The target is a transposase IS801/IS1294 domain-containing protein from Alphaproteobacteria.

Target sequence: MPGQACRDWLAARQDELLPVAYFHVVFTLPAEIAAIAFQNKAVMYTILFKAAAETLRTIAADPKHLGAQIGLIAVLHSWGQTLTYHPHLHCIVPGGGISPDGTRWISCRPGLFLPVRVLSCLFRCRFLEELRVAHNAGHLGFFGDLAHLDTFL

Starting minibinder: NWTITVSSTEDENAKPVDLDGLTPEEALRLALRLIAEALATDDPAEFIRLANRAAVVLDAGFGTNYDASDEEATDAGILIDGLQVLVDNEN

Co-folded model of the target and the binder:
Amino acid sequence: MPGQACRDWLAARQDELLPVAYFHVVFTLPAEIAAIAFQNKAVMYTILFKAAAETLRTIAADPKHLGAQIGLIAVLHSWGQTLTYHPHLHCIVPGGGISPDGTRWISCRPGLFLPVRVLSCLFRCRFLEELRVAHNAGHLGFFGDLAHLDTFL
Amino acid sequence: NWTITVSSTEDENAKPVDLDGLTPEEALRLALRLIAEALATDDPAEFIRLANRAAVVLDAGFGTNYDASDEEATDAGILIDGLQVLVDNEN
């Protein structure tokens, strides 16, 4: 069962936090995208998770940045105190990862994670590409005030 | 606005919201426990509560100051290493 593999992996992390900094990385969507997500939650949350994880892993794997394969845990949080819909993703990322050949730990330098501007640019591009793929595949509905968006994506 | 924020357990300027004086590392450990509990339950309402509580704990410990609430939440999701779990009690 996939759930058992997830639970086993997480239990190992709880017992043995790595002796490194951990980073809390939050990805937030603009209001126009959030409006689409409200009508298409399962599809859009899947895109959000995928784009965020691919962005972090891709930039971390780049030798110009960290050069490592990283792990991450992400938690979706969509609602504010007054039932305001603001989907965003909380990512927990260790400050390092495993070398491409699997033999070494590569640590982030103290106080230095991945460049936020690079993460933001790639995240936006990856999200929008996945959004267009989902739209072209017929997986998105556009209802009420959003009906006009169906022809422009 | 496509916003990304980054906070660290080593960040001397991170100021946690007072959730019993929670440090970033304490918030991380508590959030991981809540996530594990969320993944262990068969009850969708408990999954939603525990996962959203983890997010609120992370905001508090890392001082991100989002308008976060784990009350009245109707959806939740967790991703670990390529595995995704989503729950939406409104549909």
């Amino acid at each position: 069962m996939p759930g058992q593999a997830c639970r086993d992996w997480l239990a190992a992390r709880q017992d043995e936090l790595l002796p490194v900094a951990y980073f809390h990385v939050v990805f937030t969507l603009p209001a126009e995208i959030a409006a689409i997500a409200f009508q298409n939650k399962a599809v859009m949350y899947t895109i959000l998770f995928k784009a965020a994880a691919e962005t972090l892993r891709t930039i971390a794997a780049d030798p110009k940045h960290l050069g490592a394969q990283i792990g991450l845990i992400a938690v979706l949080h969509s609602w504010g105190q007054t039932l305001t819909y603001h989907p965003h993703l909380h990512c927990i990322v260790p400050g390092g990862g495993i070398s491409p050949d699997g033999t070494r730990w590569i640590s982030c330098r103290p106080g230095l994670f991945l460049p936020v501007r690079v993460l933001s640019c790639l995240f936006r591009c990856r999200f929008l590409e996945e959004l267009r793929v989902a739209h072209n595949a017929g997986h998105l509905g556009f209802f009420g005030d959003l009906a006009h968006l169906d022809t422009f994506l | 606005n496509w916003t990304i924020t980054v906070s660290s357990t080593e960040d001397e300027n991170a100021k946690p919201v007072d959730l019993d004086g929670l440090t970033p590392e304490e918030a991380l450990r508590l959030a991981l426990r809540l996530i594990a509990e969320a993944l262990a339950t068969d009850d969708p309402a408990e999954f939603i509560r525990l996962a959203n509580r983890a997010a609120v704990v992370l905001d508090a410990g890392f001082g991100t100051n989002y308008d976060a609430s784990d009350e009245e939440a109707t959806d939740a999701g967790i991703l670990i290493d390529g595995l995704q779990v989503l729950v939406d009690n409104e549909n």

All structures and binding effects here are computed, not measured.

Trial 1 makes Ile4Arg+Ala55Ile in the starting binder, our first reference. Ile4, in strand 1, packs against target Phe27, Val116, Leu119 and Ser120; Ala55, in helix 2, meets target His77 and His90. Engineered into the reference, the pair is predicted to loosen binding greatly. Ile55 keeps those neighbours, but Arg4 loses its packing, probably because a charge suits that greasy patch poorly.

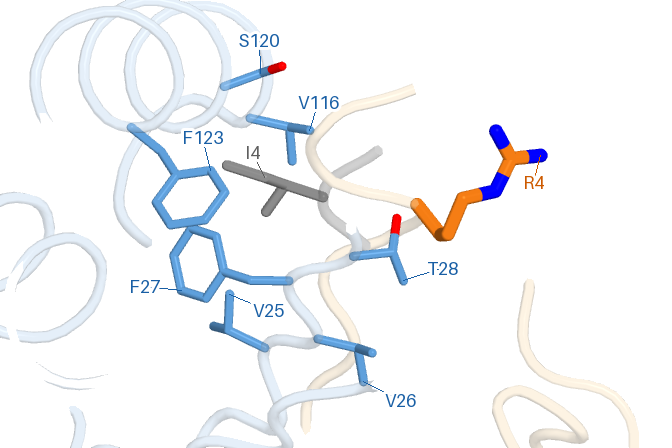
Ile4Arg near target Phe27 and Val116, with the old side chain gray, the new orange and target residues blue. Only one of the repeated predictions is pictured each time, with dashes for its possible hydrogen bonds; the description keeps to bonds found in a majority of the models.

Trial 2 is Asp59Tyr+Gly77Met+Ile78Gln. Gly77, in strand 2, pairs backbones with target Leu76, while the other two only graze the target. This variant is predicted to be much the weaker binder. No reliable pose emerges, so crowding at the glycine is only a guess.

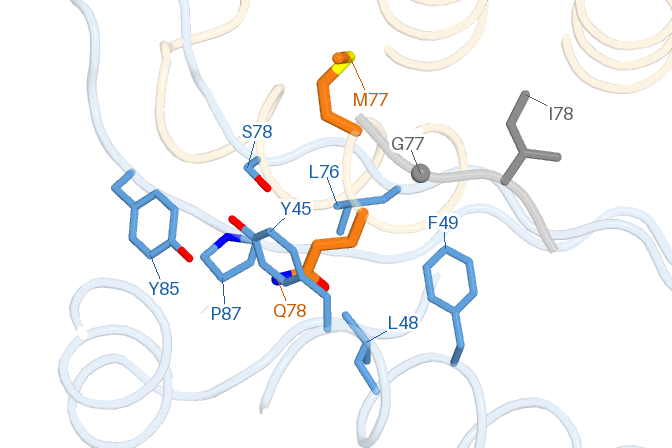
Gly77Met+Ile78Gln laid onto the reference pose, near target Tyr45, Phe49 and Leu76.

Trial 3 is Glu25Arg+Ile80Val+Leu83Glu. Glu25, in helix 1, has no lasting contact; in the strands, Ile80 touches target Trp9, Leu10 and Ile73, and Leu83 touches target Cys6. Relative to the reference, the changes make a better predicted binder, which becomes the new reference. Arg25 hydrogen-bonds to the backbone of target Leu18 and Val20, and Val80 picks up Cys6 as Glu83 lets go. Arginine's reach toward backbone carbonyls may explain the gain, though no change is tested alone.

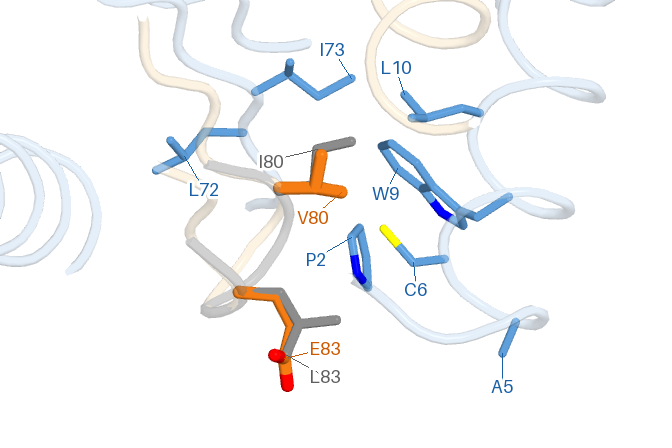
Ile80Val+Leu83Glu near target Cys6, Trp9 and Leu10.

Trial 4 is Ala40Glu+Ala68Glu. Ala40, in helix 1, makes no stable contact, and loop residue Ala68 skims target His77 and Gln81. No effect on affinity is expected. Glu68 hydrogen-bonds to target His77, His88 and His90, but binder Asp67 loses its hold on target Gly80 and Gln81, perhaps cancelling the benefit.

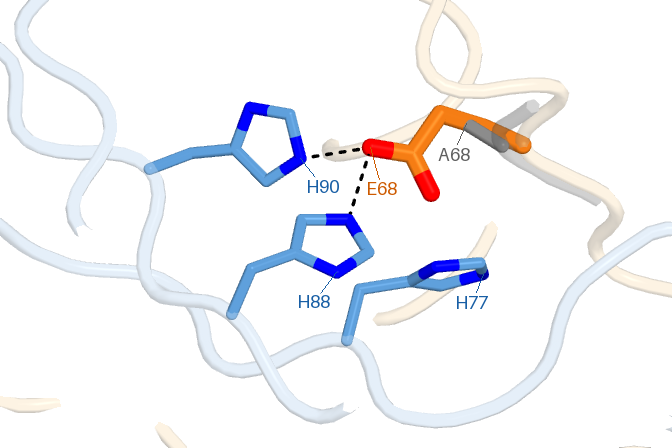
Ala68Glu with target His77, His88 and His90.

Trial 5 is Glu10Asp+Leu28Ala. Loop residue Glu10 rests on target Ala21, and Leu28, in helix 1, on target Leu17, Tyr22 and Ile92. The variant is expected to bind on par with the reference. Both shorter side chains largely lose contact, but binder Leu32 settles against target Ile73 and Ile92, which may compensate.

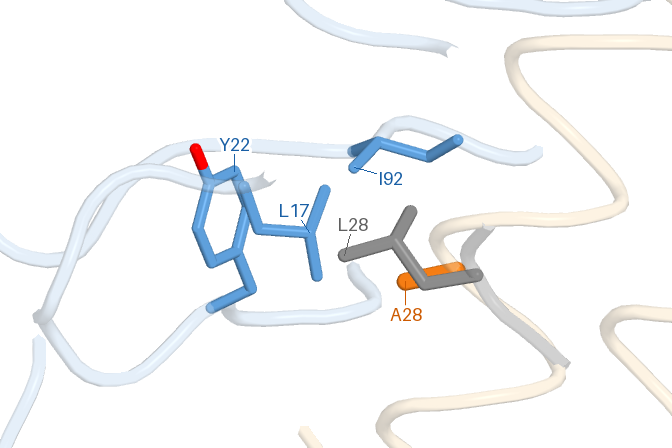
Leu28Ala with target Leu17, Tyr22 and Ile92.

Trial 6 is Arg29His+Ser69Leu. Arg29, in helix 1, lies against target Leu17, and loop residue Ser69 contacts target His77 and Gln81. Built into the reference, the pair preserves predicted binding. His29 adds a hydrogen bond to the backbone of target Gln14 while Leu69 disengages, plausibly an even trade.

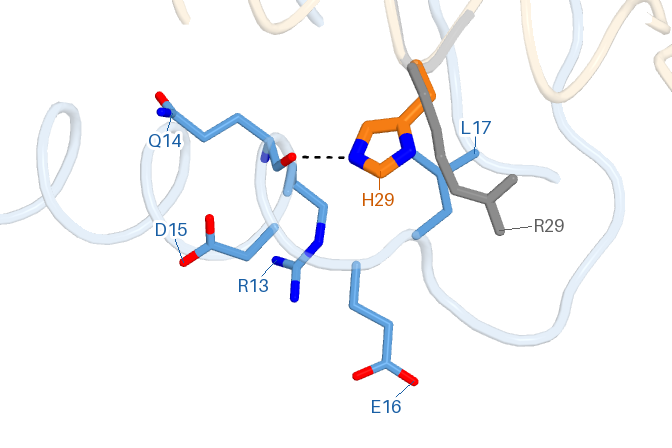
Arg29His near target Gln14 and Leu17.

Trial 7 is Phe62Trp+Leu79Phe+Leu86Asn. Phe62, in helix 2, touches target His24. Both strand leucines meet target Phe49, with Leu86 also covering target Tyr45. This variant is modelled as the weaker binder. Trp62 and Phe79 stay engaged, but Asn86 nearly loses contact. Uncovering the aromatic patch is one likely cost; tryptophan's bulk may be another.

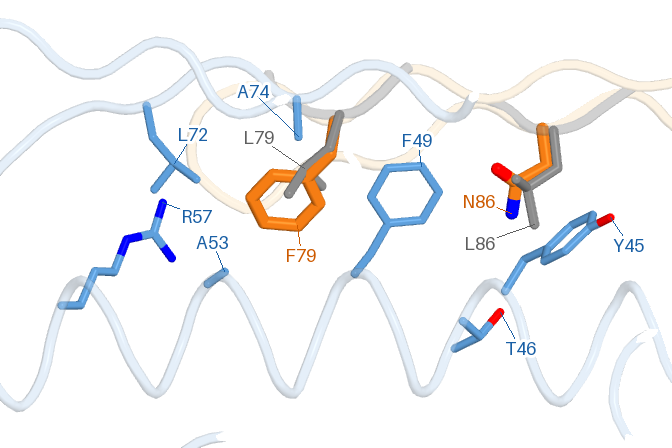
Leu79Phe+Leu86Asn near target Tyr45, Phe49 and Ala53.

Trial 8 is Glu10Asp+Asp59Ser+Gln84Pro. Glu10 touches target Ala21, Asp59 brushes target His24 and His90, and Gln84, in strand 3, hydrogen-bonds to target Thr46. The changes make an equivalent predicted binder. Asp10 and Ser59 sit much as before, and Pro84 retains only packing against target Phe49, suggesting that the hydrogen bond is dispensable here.

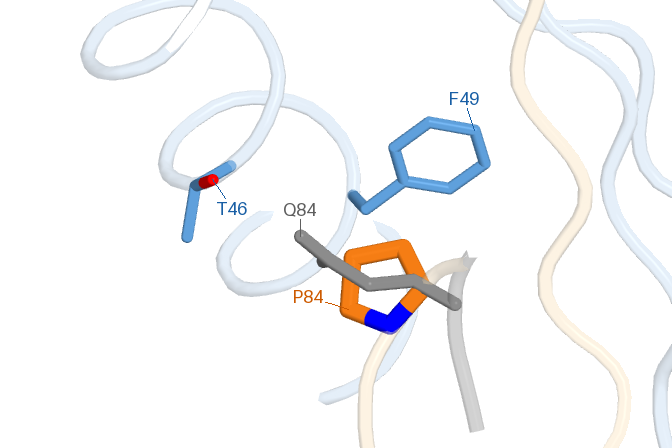
Gln84Pro with target Thr46 and Phe49.

Trial 9 is Glu10Arg+Phe62Trp+Gly77Ala, at positions contacting target Ala21, His24 and Leu76 respectively. The computed effect on affinity is strongly detrimental. Arg10 adds target Pro110, and Ala77 keeps its backbone pairing while meeting target Phe49, yet binder Asn52, Leu58 and Tyr66 lose contacts. Even a methyl may crowd position 77, although Trp62 is also suspect, since the same helix 2 contacts vanish in trial 7.

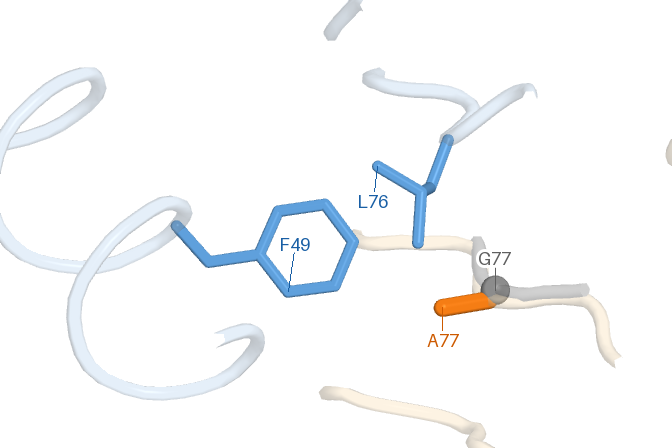
Gly77Ala with target Phe49 and Leu76.

Trial 10 is Asn1Gln+Ser7Thr. Terminal Asn1 hardly reaches the target, while Ser7, in strand 1, pairs with target His24. Binding is predicted to match the reference. Gln1 gains a backbone hydrogen bond to target Thr28, and Thr7 keeps the pairing, presumably because it runs through the main chain.

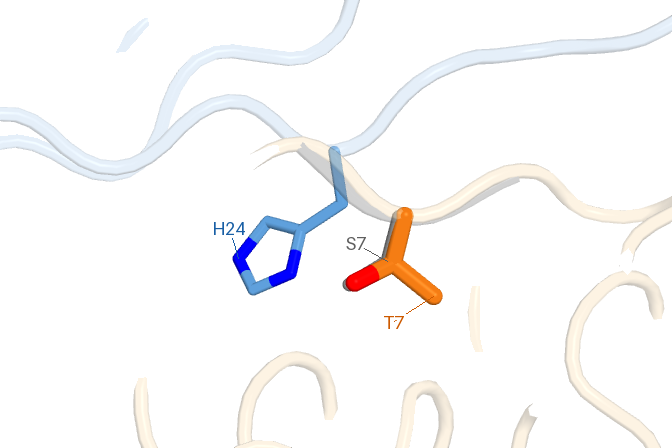
Ser7Thr beside target His24.

Trial 11 is Asn52Lys+Thr74Val. Asn52, in helix 2, leans on target His77, and loop residue Thr74 lightly contacts target Lys41 and Trp79. Introduced into the reference, the pair loosens predicted binding. Lys52 still meets His77 and Val74 pairs backbones with target Ser78, but binder Ala55 and Asp67 lose earlier contacts. This reshuffling gives no clear cause.

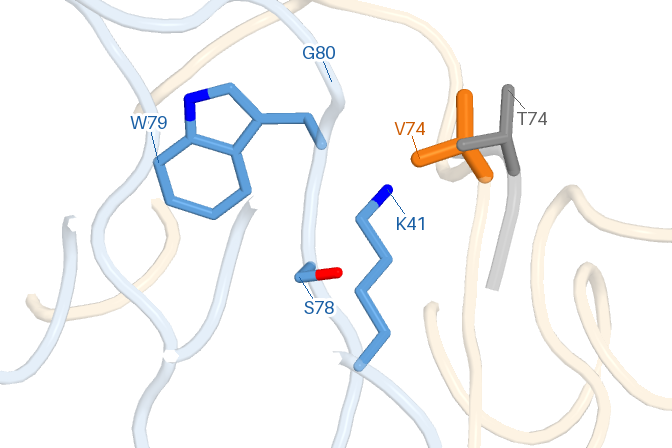
Thr74Val near target Lys41, Ser78 and Trp79.

Trial 12 is Arg33Tyr+Asp75Ile+Gly77Val. Arg33, in helix 1, touches target Gln14. In strand 2, Asp75 forms a salt bridge with target Lys41 and hydrogen bonds with target Tyr45 and Trp79, while Gly77 pairs with target Leu76. This variant is by far the weaker binder in the prediction. It cannot be placed reliably; lost polar bonds and a crowded strand are both plausible reasons.

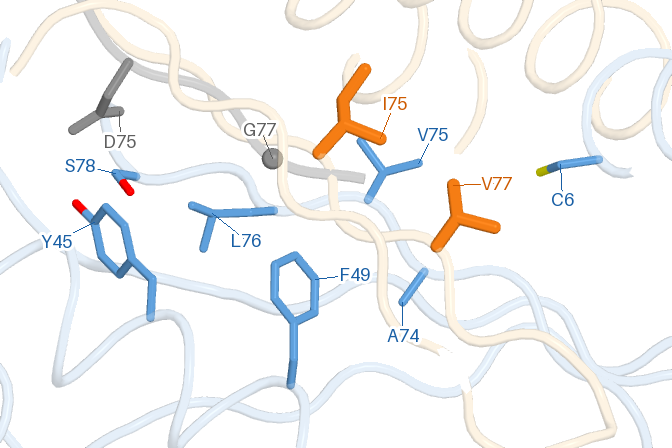
Asp75Ile+Gly77Val laid onto the reference pose, near target Tyr45, Phe49 and Leu76.

Trial 13 is Ser8Phe+Asp75Val+Asp88Ser. Ser8, in strand 1, touches target Phe23, Asp75 holds the polar network just described, and Asp88, in strand 3, grazes target Lys41. The changes make a far poorer predicted binder. Phe8 keeps Phe23, Ser88 is disengaged, and the new valine merely touches the target's own Val75. With binder Gly77 intact this time, losing the carboxylate looks the likeliest cause.

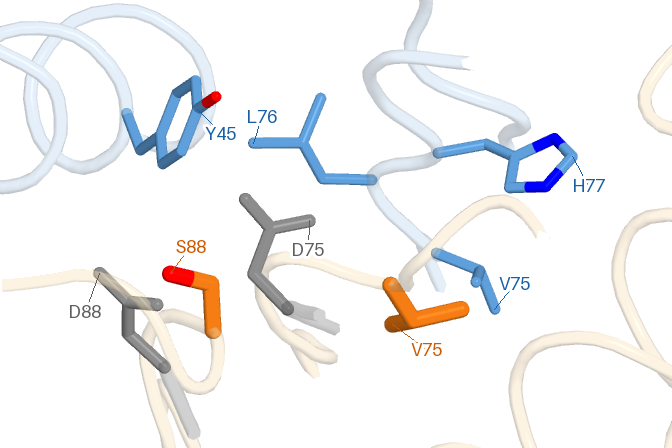
Asp75Val+Asp88Ser near target Tyr45 and Val75, with the old binder laid onto the new pose.

Trial 14 is Glu72Leu+Leu79Phe. Loop residue Glu72 skims target Leu83, and Leu79 sits against target Phe49 and Ala74. The expected effect on affinity is essentially none. Leu72 packs against target Gln81 and Leu83, and Phe79 reaches target Ala53. Phenylalanine therefore seems tolerated, pointing toward the other changes in trial 7.

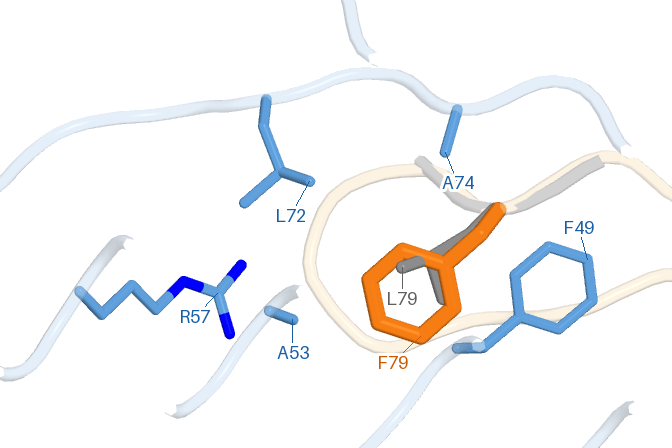
Leu79Phe near target Phe49, Ala53 and Ala74.

Trial 15 is Arg33Leu+Tyr66Thr. Arg33 contacts target Gln14, and loop residue Tyr66 lies across target Val26, Thr28 and His88. The variant is predicted to bind more strongly and becomes the reference. Leu33 makes little contact, whereas Thr66 hydrogen-bonds to target His90 and, through its backbone, to target His77. Binder Ala55 and Leu58 also gain packing against His90. A smaller polar residue may fit these histidines more closely, though Leu33 could contribute.

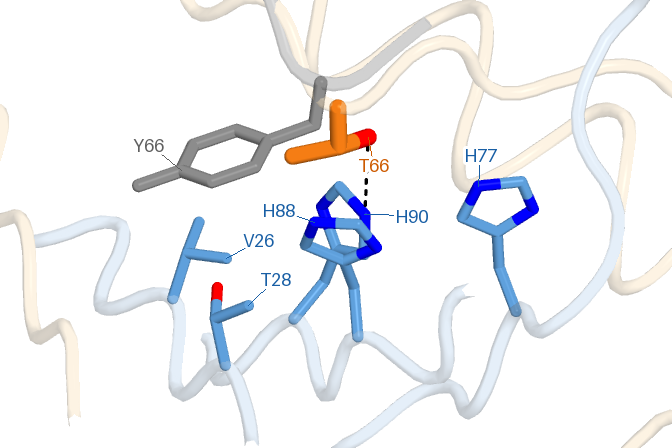
Tyr66Thr with target Val26, His77, His88 and His90.

Trial 16 is Thr3Tyr+Gln84Asn+Asp88Gly. Thr3, in strand 1, pairs with target Thr28, Gln84 contacts target Thr46 and Phe49, and Asp88 brushes target Lys41. Engineered into the reference, the changes are predicted to loosen binding. Tyr3 keeps its pairing, but Asn84 almost disengages and Gly88 has no stable contact. Since trial 8 tolerates losing the Thr46 bond, reduced Phe49 packing or a floppier strand 3 seems more likely responsible.

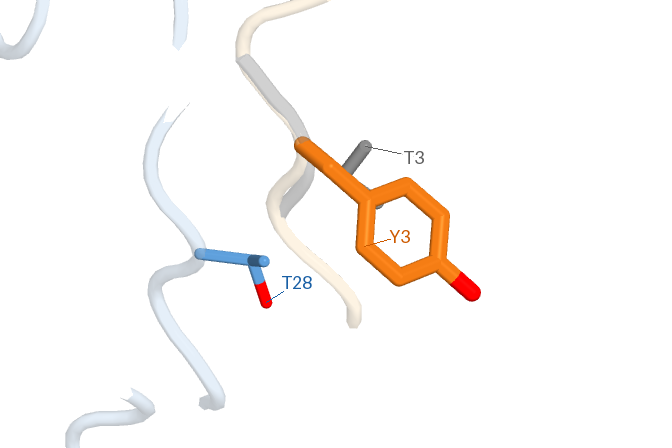
Thr3Tyr beside target Thr28.

Trial 17 is Thr3Arg+Glu72Asp, at positions touching target Thr28 and Leu83 respectively. The variant is modelled as neither stronger nor weaker. Both contacts persist, consistent with position 3 working mainly through its backbone.

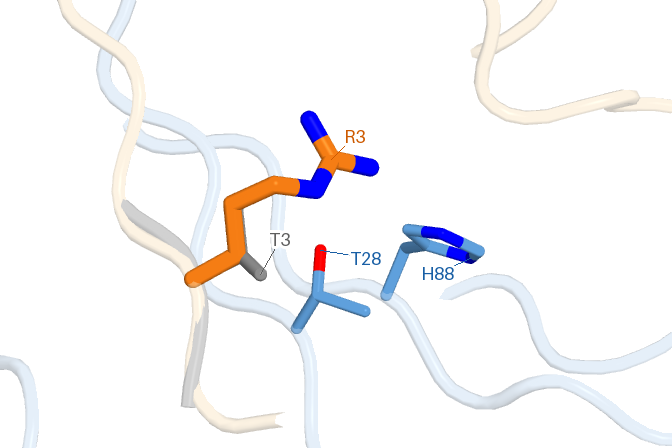
Thr3Arg with target Thr28 and His88.

The best design overall comes from trial 15 and carries Glu25Arg+Arg33Leu+Tyr66Thr+Ile80Val+Leu83Glu. It has a confidently modelled interface and is predicted to bind better than the start.

Final sequence: NWTITVSSTEDENAKPVDLDGLTPREALRLALLLIAEALATDDPAEFIRLANRAAVVLDAGFGTNTDASDEEATDAGILVDGEQVLVDNEN

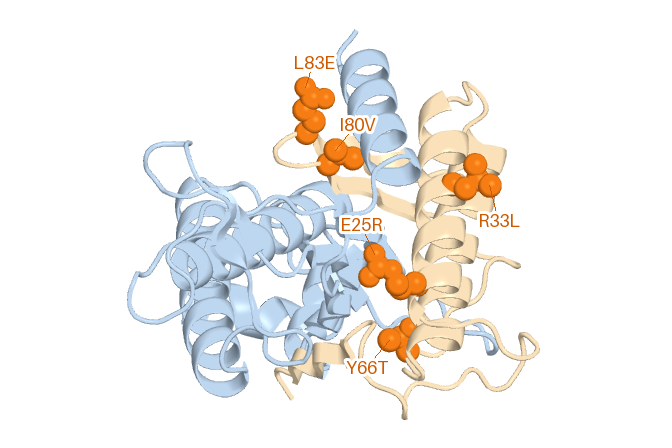
The final complex, with the target pale blue, the binder pale orange and the changed side chains as orange spheres.

The predictions favor a binder that pairs backbones along two stretches of the target, Tyr22 to Thr28 and Ala74 to Leu76. Along the first, hydrophobic binder residues Trp2, Ile4 and Val6 cover greasy surface. Along the second, the preferred binder keeps Asp75 for its polar network and Gly77 for its small size, with positions 79, 84 and 86 packing against target Phe49. The favored design also has a long hydrogen-bond donor at binder position 25 and a small polar residue at 66, although both arrive alongside other changes.

Binder positions 7 and 72 appear tolerant. The changes to avoid, each inferred from combinations, are a charge at 4, tryptophan at 62, a hydrophobic residue at 75, anything larger than glycine at 77 and a short polar residue at 86, along with Asn52Lys+Thr74Val and Thr3Tyr+Gln84Asn+Asp88Gly.